Mutating a minibinder against a lipocalin/cytosolic fatty-acid binding domain-containing protein from Diphyllobothriidae

Target sequence: MDKFIGTWKLENNENFVDYLNRLGAPALVSKFVNRQPVKVYIRQEGDEYIIESVTAAIKITTNFKLDETFEEPIMGESTAKNKSLIRLENGVLHYRQRGKKPREKKEQESNSTWSVDGDRLNVVS

Starting binder: GVRFRRVDDDDEDDEEEERRALEEERRVKRSMSPADLRRAAEAFASLPPNNPGVKPFYYFFTLPPN

In silico complex, binder last:
């Protein structure tokens, strides 16, 4: 986890703008998102870790312990929560989210990997 | 995927940048129709939910304007 501790600033990504446009976001929104500074703060308090995603108006905080499931909100749902798990394997964080939206019959799973290479943090889904 | 670079959290330029970013957020939100706000929120909700670079924006577009 030591490699992940610190302050991280989102780098601009023109491919992300194109991706948001394909998902139906207005062009104004995708350009705005690409211009807004986003920081991620990662810290440790005892055996608990904190990831904060921060823009000028909004701070989203995730508290967790490695290898222990925790609940977090599902975007787009007010009543359902994901069961999430974060594990560290060979210096890579594996972030698994499982949840079921009320209108869906099947539980969905999303996975991402977080890796540090020098002064860069890469998040890949 | 998304990429971040390591930075210092006490940079004076960050304070000015934050002020400009807040002004831009207010301006953009005022210019959007309710339909545009809904389209934005739906686009973000369809992304992988553990993406730290986009998660705040979903909540930004779903909050009431001030």
């Amino acid at each position: 986890m030591d490699k992940f501790i610190g302050t991280w600033k989102l780098e601009n990504n023109e491919n992300f703008v194109d991706y948001l446009n394909r998902l139906g976001a207005p062009a104004l929104v995708s350009k705005f998102v690409n211009r807004q500074p986003v920081k991620v703060y990662i810290r440790q308090e005892g055996d608990e870790y904190i990831i904060e995603s921060v823009t000028a108006a909004i701070k989203i905080t995730t508290n967790f312990k490695l290898d222990e499931t925790f609940e977090e909100p599902i975007m787009g749902e007010s009543t359902a929560k994901n069961k999430s798990l974060i594990r560290l394997e060979n210096g890579v964080l594996h972030y698994r989210q499982r949840g079921k939206k009320p209108r869906e019959k099947k539980e969905q799973e999303s996975n991402s990997t977080w890796s540090v290479d020098g002064d860069r943090l890469n998040v890949v889904s | 995927g998304v990429r971040f670079r390591r930075v210092d959290d006490d940079d004076e330029d960050d304070e000015e940048e934050e002020r400009r970013a807040l002004e831009e957020e207010r301006r953009v939100k005022r210019s959007m129709s309710p339909a545009d706000l809904r389209r934005a929120a739906e686009a973000f909700a369809s992304l992988p939910p553990n993406n730290p670079g986009v998660k705040p924006f979903y909540y930004f577009f779903t909050l009431p304007p001030n």

None of these binders has been made or tested; every structure and binding effect is a prediction.

Round 1. Is the binder worse after N51Y/G53Q than at the start? Prediction: No, it binds better, and becomes the current lead. Binder loop residue N51 has no stable partner, whereas Y51 rests against target V123 and S125. In helix 3, G53 only grazes the target, while Q53 hydrogen-bonds to target N13 and meets F16 and V38. Both plausibly fill unused space, though their contributions cannot be separated.

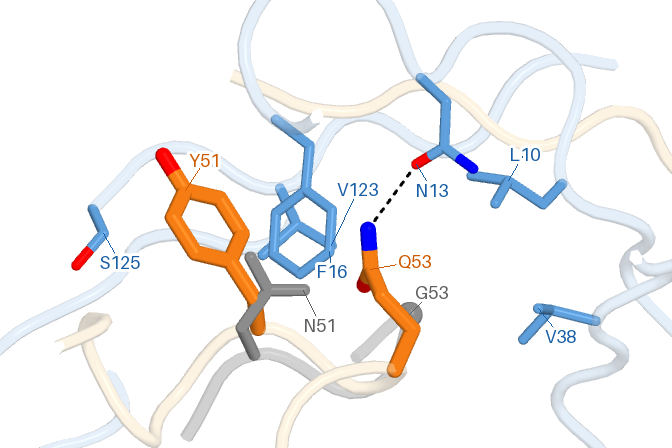
G53Q and N51Y near target N13, F16, V38, V123 and S125, with old side chains gray, new ones orange and target residues blue. Throughout, dashed lines are the polar contacts of just the one model drawn; some don't hold up in repeat predictions, and the text doesn't count them.

Round 2. How does S46F/Y58D affect binding relative to the current lead? Prediction: Negatively. In helix 2, phenylalanine finds only the serine's partner, target L23. In helix 3, D58 keeps the hydrogen bond to the backbone of target G76 and still touches M75, but no longer lies against G76. A small charged group may cover this patch less well than a ring.

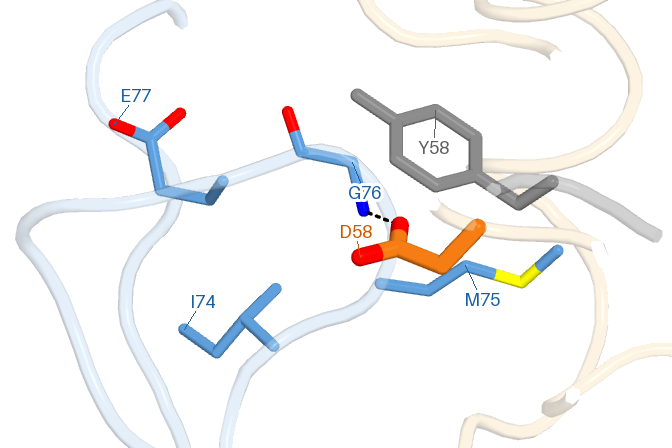
Y58D beside target M75 and G76.

Round 3. Up, down or flat: where does E25V/Y58M take binding? Prediction: Down. Binder E25, in helix 1, hydrogen-bonds to target Q36 and the A57 backbone; valine touches F32 and A57 but makes neither bond. Binder M58 retains target M75 and loses G76 altogether. Shorter reach at 25 or the missing ring at 58 could be responsible.

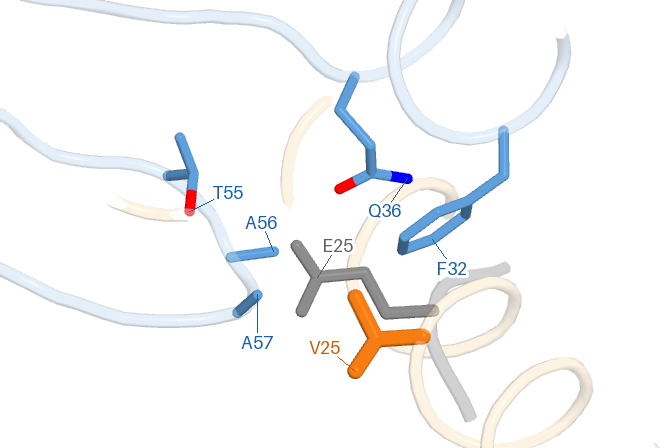
E25V beside target F32, Q36 and A57.

Round 4. Should V54F/F57Y leave binding intact or change it? Prediction: Change it, for the worse. Both sit in helix 3. F54 keeps target F16 and trades M75 for L20 and V33, while Y57 keeps most of the phenylalanine's partners but loses target V38. Extra bulk and a hydroxyl may fit poorly on this largely nonpolar surface.

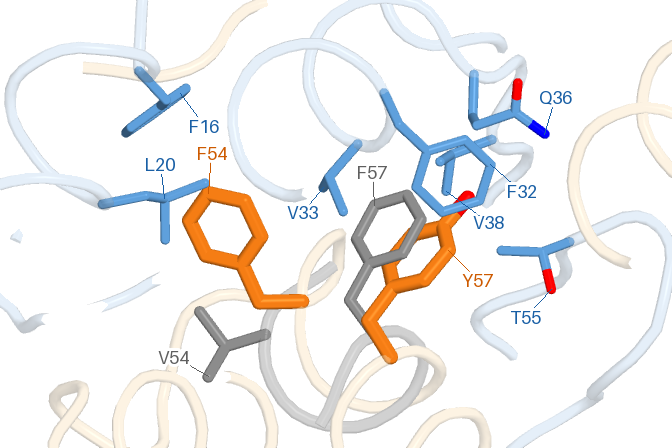
V54F and F57Y among target F16, L20, V33 and V38.

Round 5. Is R5Q/K55I bad news for binding? Prediction: Yes, it binds far worse. On the binder's strand, Q5 preserves backbone pairing with target K9, exchanging contact with R120 for E11 and a hydrogen bond to the D119 backbone. In helix 3, I55 still touches target I60 and M75 but forfeits the lysine's salt bridge to E72 and hydrogen bond to the P73 backbone. That lost charge pairing is a likely contributor.

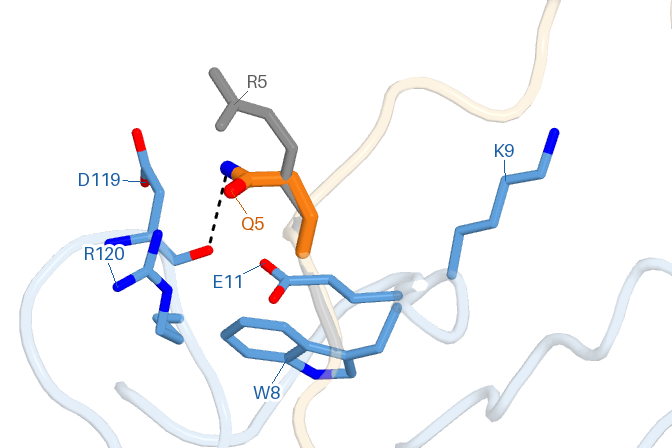
R5Q near target K9, E11, D119 and R120.

Round 6. What would you expect F4Y/A21F to do to binding strength? Prediction: Probably weaken it. On the strand, Y4 keeps the phenylalanine's partners, target W8, K9, L10, V40 and L121. In helix 1, F21 adds target F32, R35 and Q36 to the alanine's P37. These contacts do not explain the decline, though a hydroxyl at 4 may be unwelcome among nonpolar neighbours.

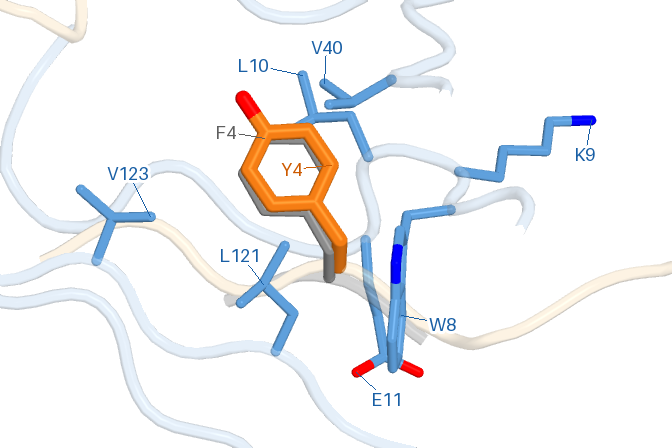
F4Y among target W8, L10, V40 and L121.

Round 7. Is the binder worse after R39K/Q53E than the current lead? Prediction: Yes, it binds worse. In helix 2, lysine touches target P26 just as arginine does. Binder E53 loses target N13, F16 and V38 and meets only L10, suggesting that a charge suits this mostly hydrophobic spot less than a neutral amide.

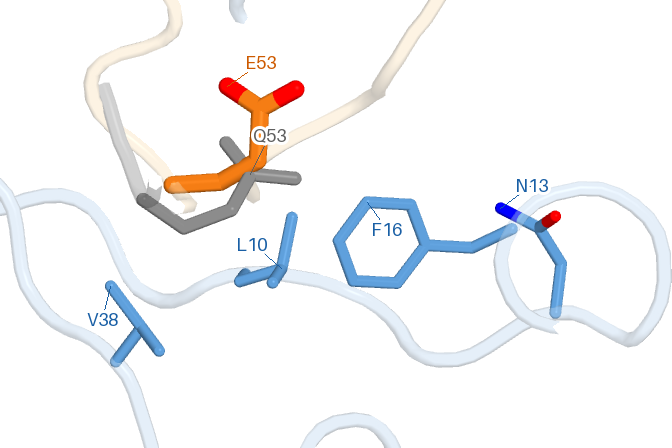
Q53E near target L10, N13, F16 and V38.

Round 8. How is binding affected by P56D/F61I? Prediction: Negatively. In helix 3, D56 gains hydrogen bonds to target T55 and the backbone of A57 and I58, but gives up the proline's contacts with S53 and I60. Binder F61 covers target V29 and F32, whereas isoleucine finds no lasting partner. The new polar bonds apparently cannot repay the lost packing.

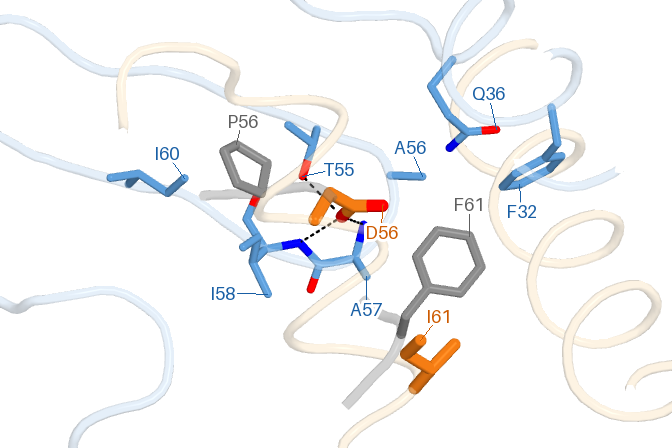
P56D and F61I near target F32, T55, A57, I58 and I60.

Round 9. Does F4I/R39K send binding up, down or flat? Prediction: Flat, so the current lead stays. Binder I4 loses target V40 but retains the other contacts and the backbone bond to L121, and binder K39 again touches target P26. Position 4 seems not to need a ring, and the tolerance of K39 here points toward Q53E as the problem in round 7.

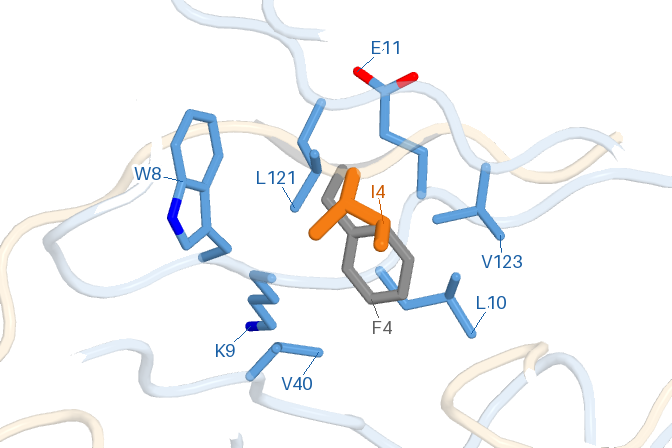
F4I among target W8, L10, V40 and L121.

Round 10. Would L47M/K55L preserve binding or change it? Prediction: Change it, for the worse. Binder loop residue L47 nestles against target F16, Y19, L20 and L23; methionine misses L20. Binder L55, like I55 earlier, loses the bonds to target E72 and P73, strengthening the inference that a greasy side chain cannot replace this lysine.

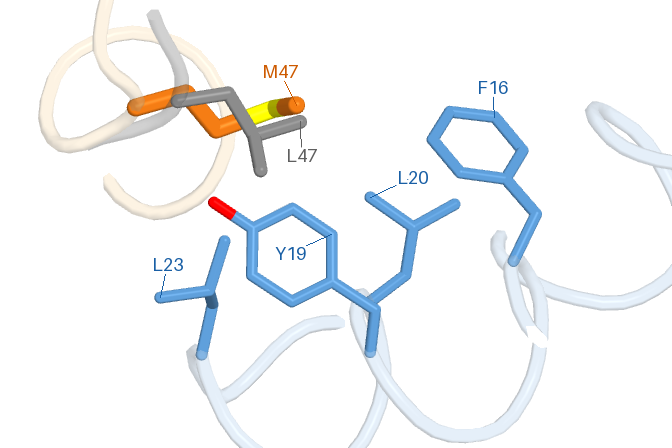
L47M against target F16, Y19, L20 and L23.

Round 11. May I ask whether A45F/N50Y is bad news for binding? Prediction: Yes, it is. In helix 2, F45 merely brushes target M75 and K101, little more than alanine manages. In the loop, Y50 lies against target Y95 and Q97 but loses the asparagine's side-chain hydrogen bonds to both, along with contact to S110 and S112. The ring may be too large here.

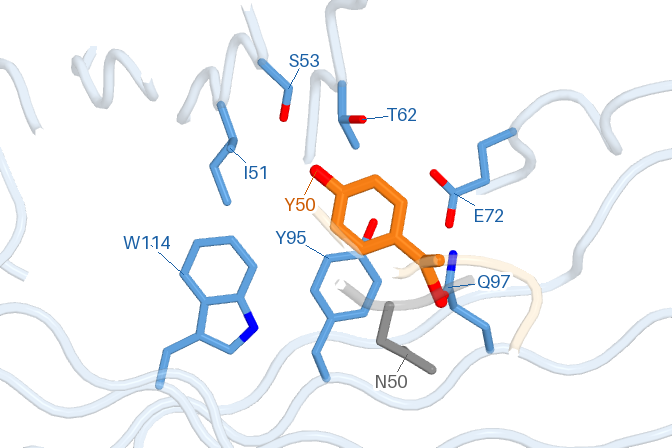
N50Y near target Y95, Q97 and W114.

Round 12. What, if anything, should L47F/Q53S do to binding strength? Prediction: Probably weaken it. Binder F47 keeps target F16 and Y19 but loses L20 and L23, so leucine's branched shape may fit better. Binder S53, like E53, touches only target L10 and is presumably too short to stand in for glutamine.

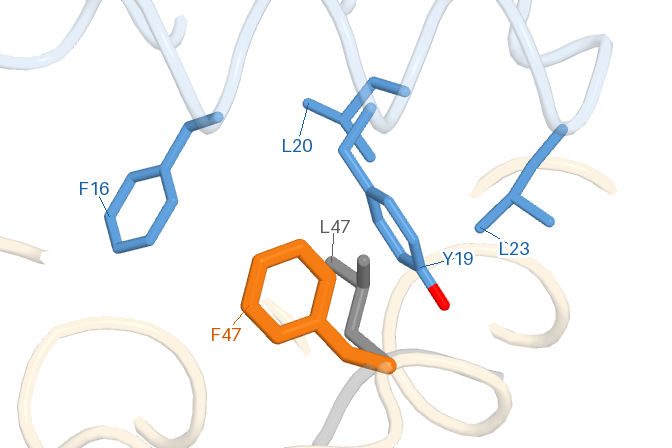
L47F against target F16, Y19, L20 and L23.

Round 13. Is the binder worse after V7I/N50S than the current lead? Prediction: No, it binds better, and both mutations are carried forward. Just past the strand, I7 keeps the valine's contacts with target T7 and K9 and also reaches K39. Binder S50 gives up the asparagine's hydrogen bonds to target Y95 and Q97, instead touching Y95 and bonding to S112. Since round 11 also loses such bonds, compact size may matter more here than those particular bonds, although I7 could account for the gain.

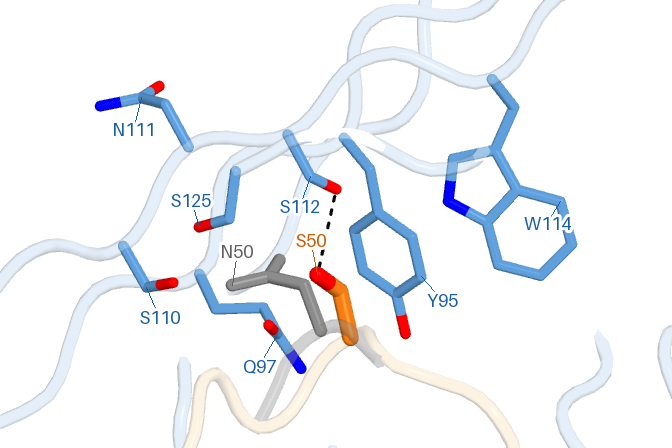
N50S near target Y95, Q97 and S112.

Round 14. How does F4L/E25M affect binding? Prediction: Positively, making this the current lead. Binder L4 retains all the phenylalanine's partners, including target V40, which isoleucine misses. Binder M25 sheds the glutamate's hydrogen bonds but spreads across target F32, Q36, T55, A56 and A57. Its length may compensate where valine's could not, though neither mutation is tested alone.

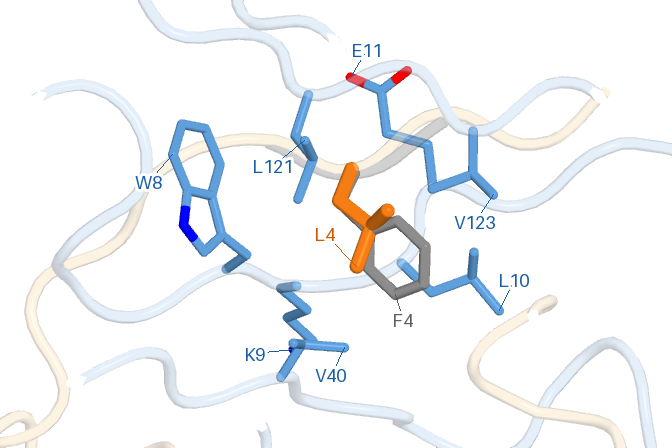
F4L among target W8, L10, V40 and L121.

Round 15. Up, down or flat: what does R5S/D36E do to binding? Prediction: Flat, and neither mutation is kept. Binder S5 maintains backbone pairing with target K9 and hydrogen-bonds to E11 and R120, which arginine simply leans on. In helix 2, E36 touches target P26 as aspartate does. Arginine thus looks dispensable at 5, casting further suspicion on K55I in round 5.

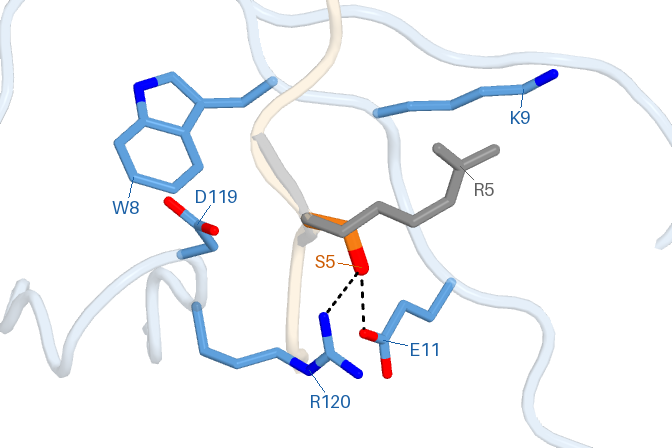
R5S near target K9, E11 and R120.

Round 16. Should V2I/A43I leave binding intact or change it? Prediction: Leave it intact, so the current lead stands. On the strand, I2 keeps its backbone bond to target V123 but loses the valine's packing against L10 and V123. In helix 2, I43 adds target G24 to L23 and A25, while binder D36 and R39 lose target P26. Gains and losses may cancel.

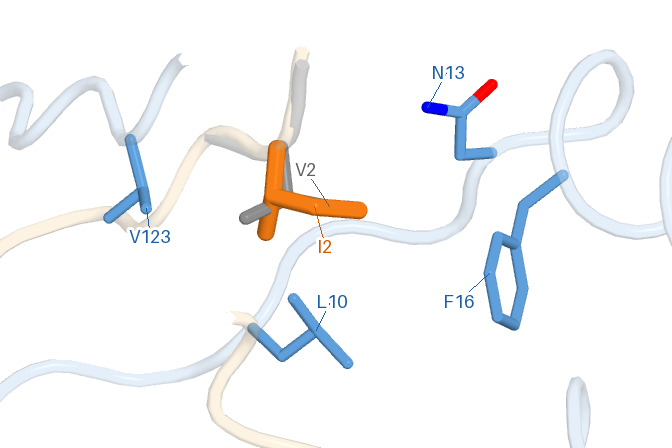
V2I near target L10 and V123.

The best design comes from round 14. It carries F4L/V7I/E25M/N50S/N51Y/G53Q and is predicted to bind far better than the start, with a confidently modelled interface.

Final binder: GVRLRRIDDDDEDDEEEERRALEEMRRVKRSMSPADLRRAAEAFASLPPSYPQVKPFYYFFTLPPN

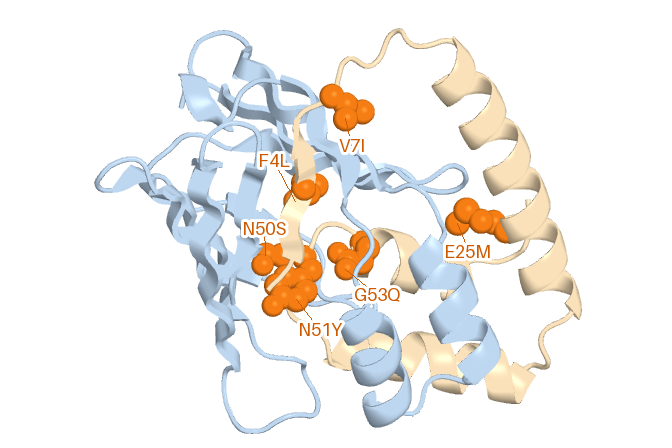
The final complex, with the target pale blue, the binder pale orange and side chains that differ from the start as orange spheres.

The predictions favor a binder whose residues 2 to 7 pair through their backbone with target T7, K9, E11, D119, L121 and V123. Along this stretch they favor nonpolar side chains at 4 and 7, with leucine and isoleucine in the best design, while 5 tolerates serine.

Elsewhere they favor a long nonpolar methionine at binder 25 across target F32 and T55 to A57, leucine at 47 against target F16, Y19 and L23, a small polar residue at 50 near target S112, tyrosine at 51 on target V123 and S125, and neutral glutamine at 53. In helix 3, they favor lysine at 55 opposite target E72, proline at 56, and the existing aromatics at 57, 58 and 61.

Because mutations come in pairs, each preference is an inference. With that caution, the predictions argue against removing the charge at binder 55, putting acids at 53, 56 or 58, shortening 25 or 53, adding a hydroxyl to a ring at 4 or 57, and introducing bulky rings at 47, 50 or 54.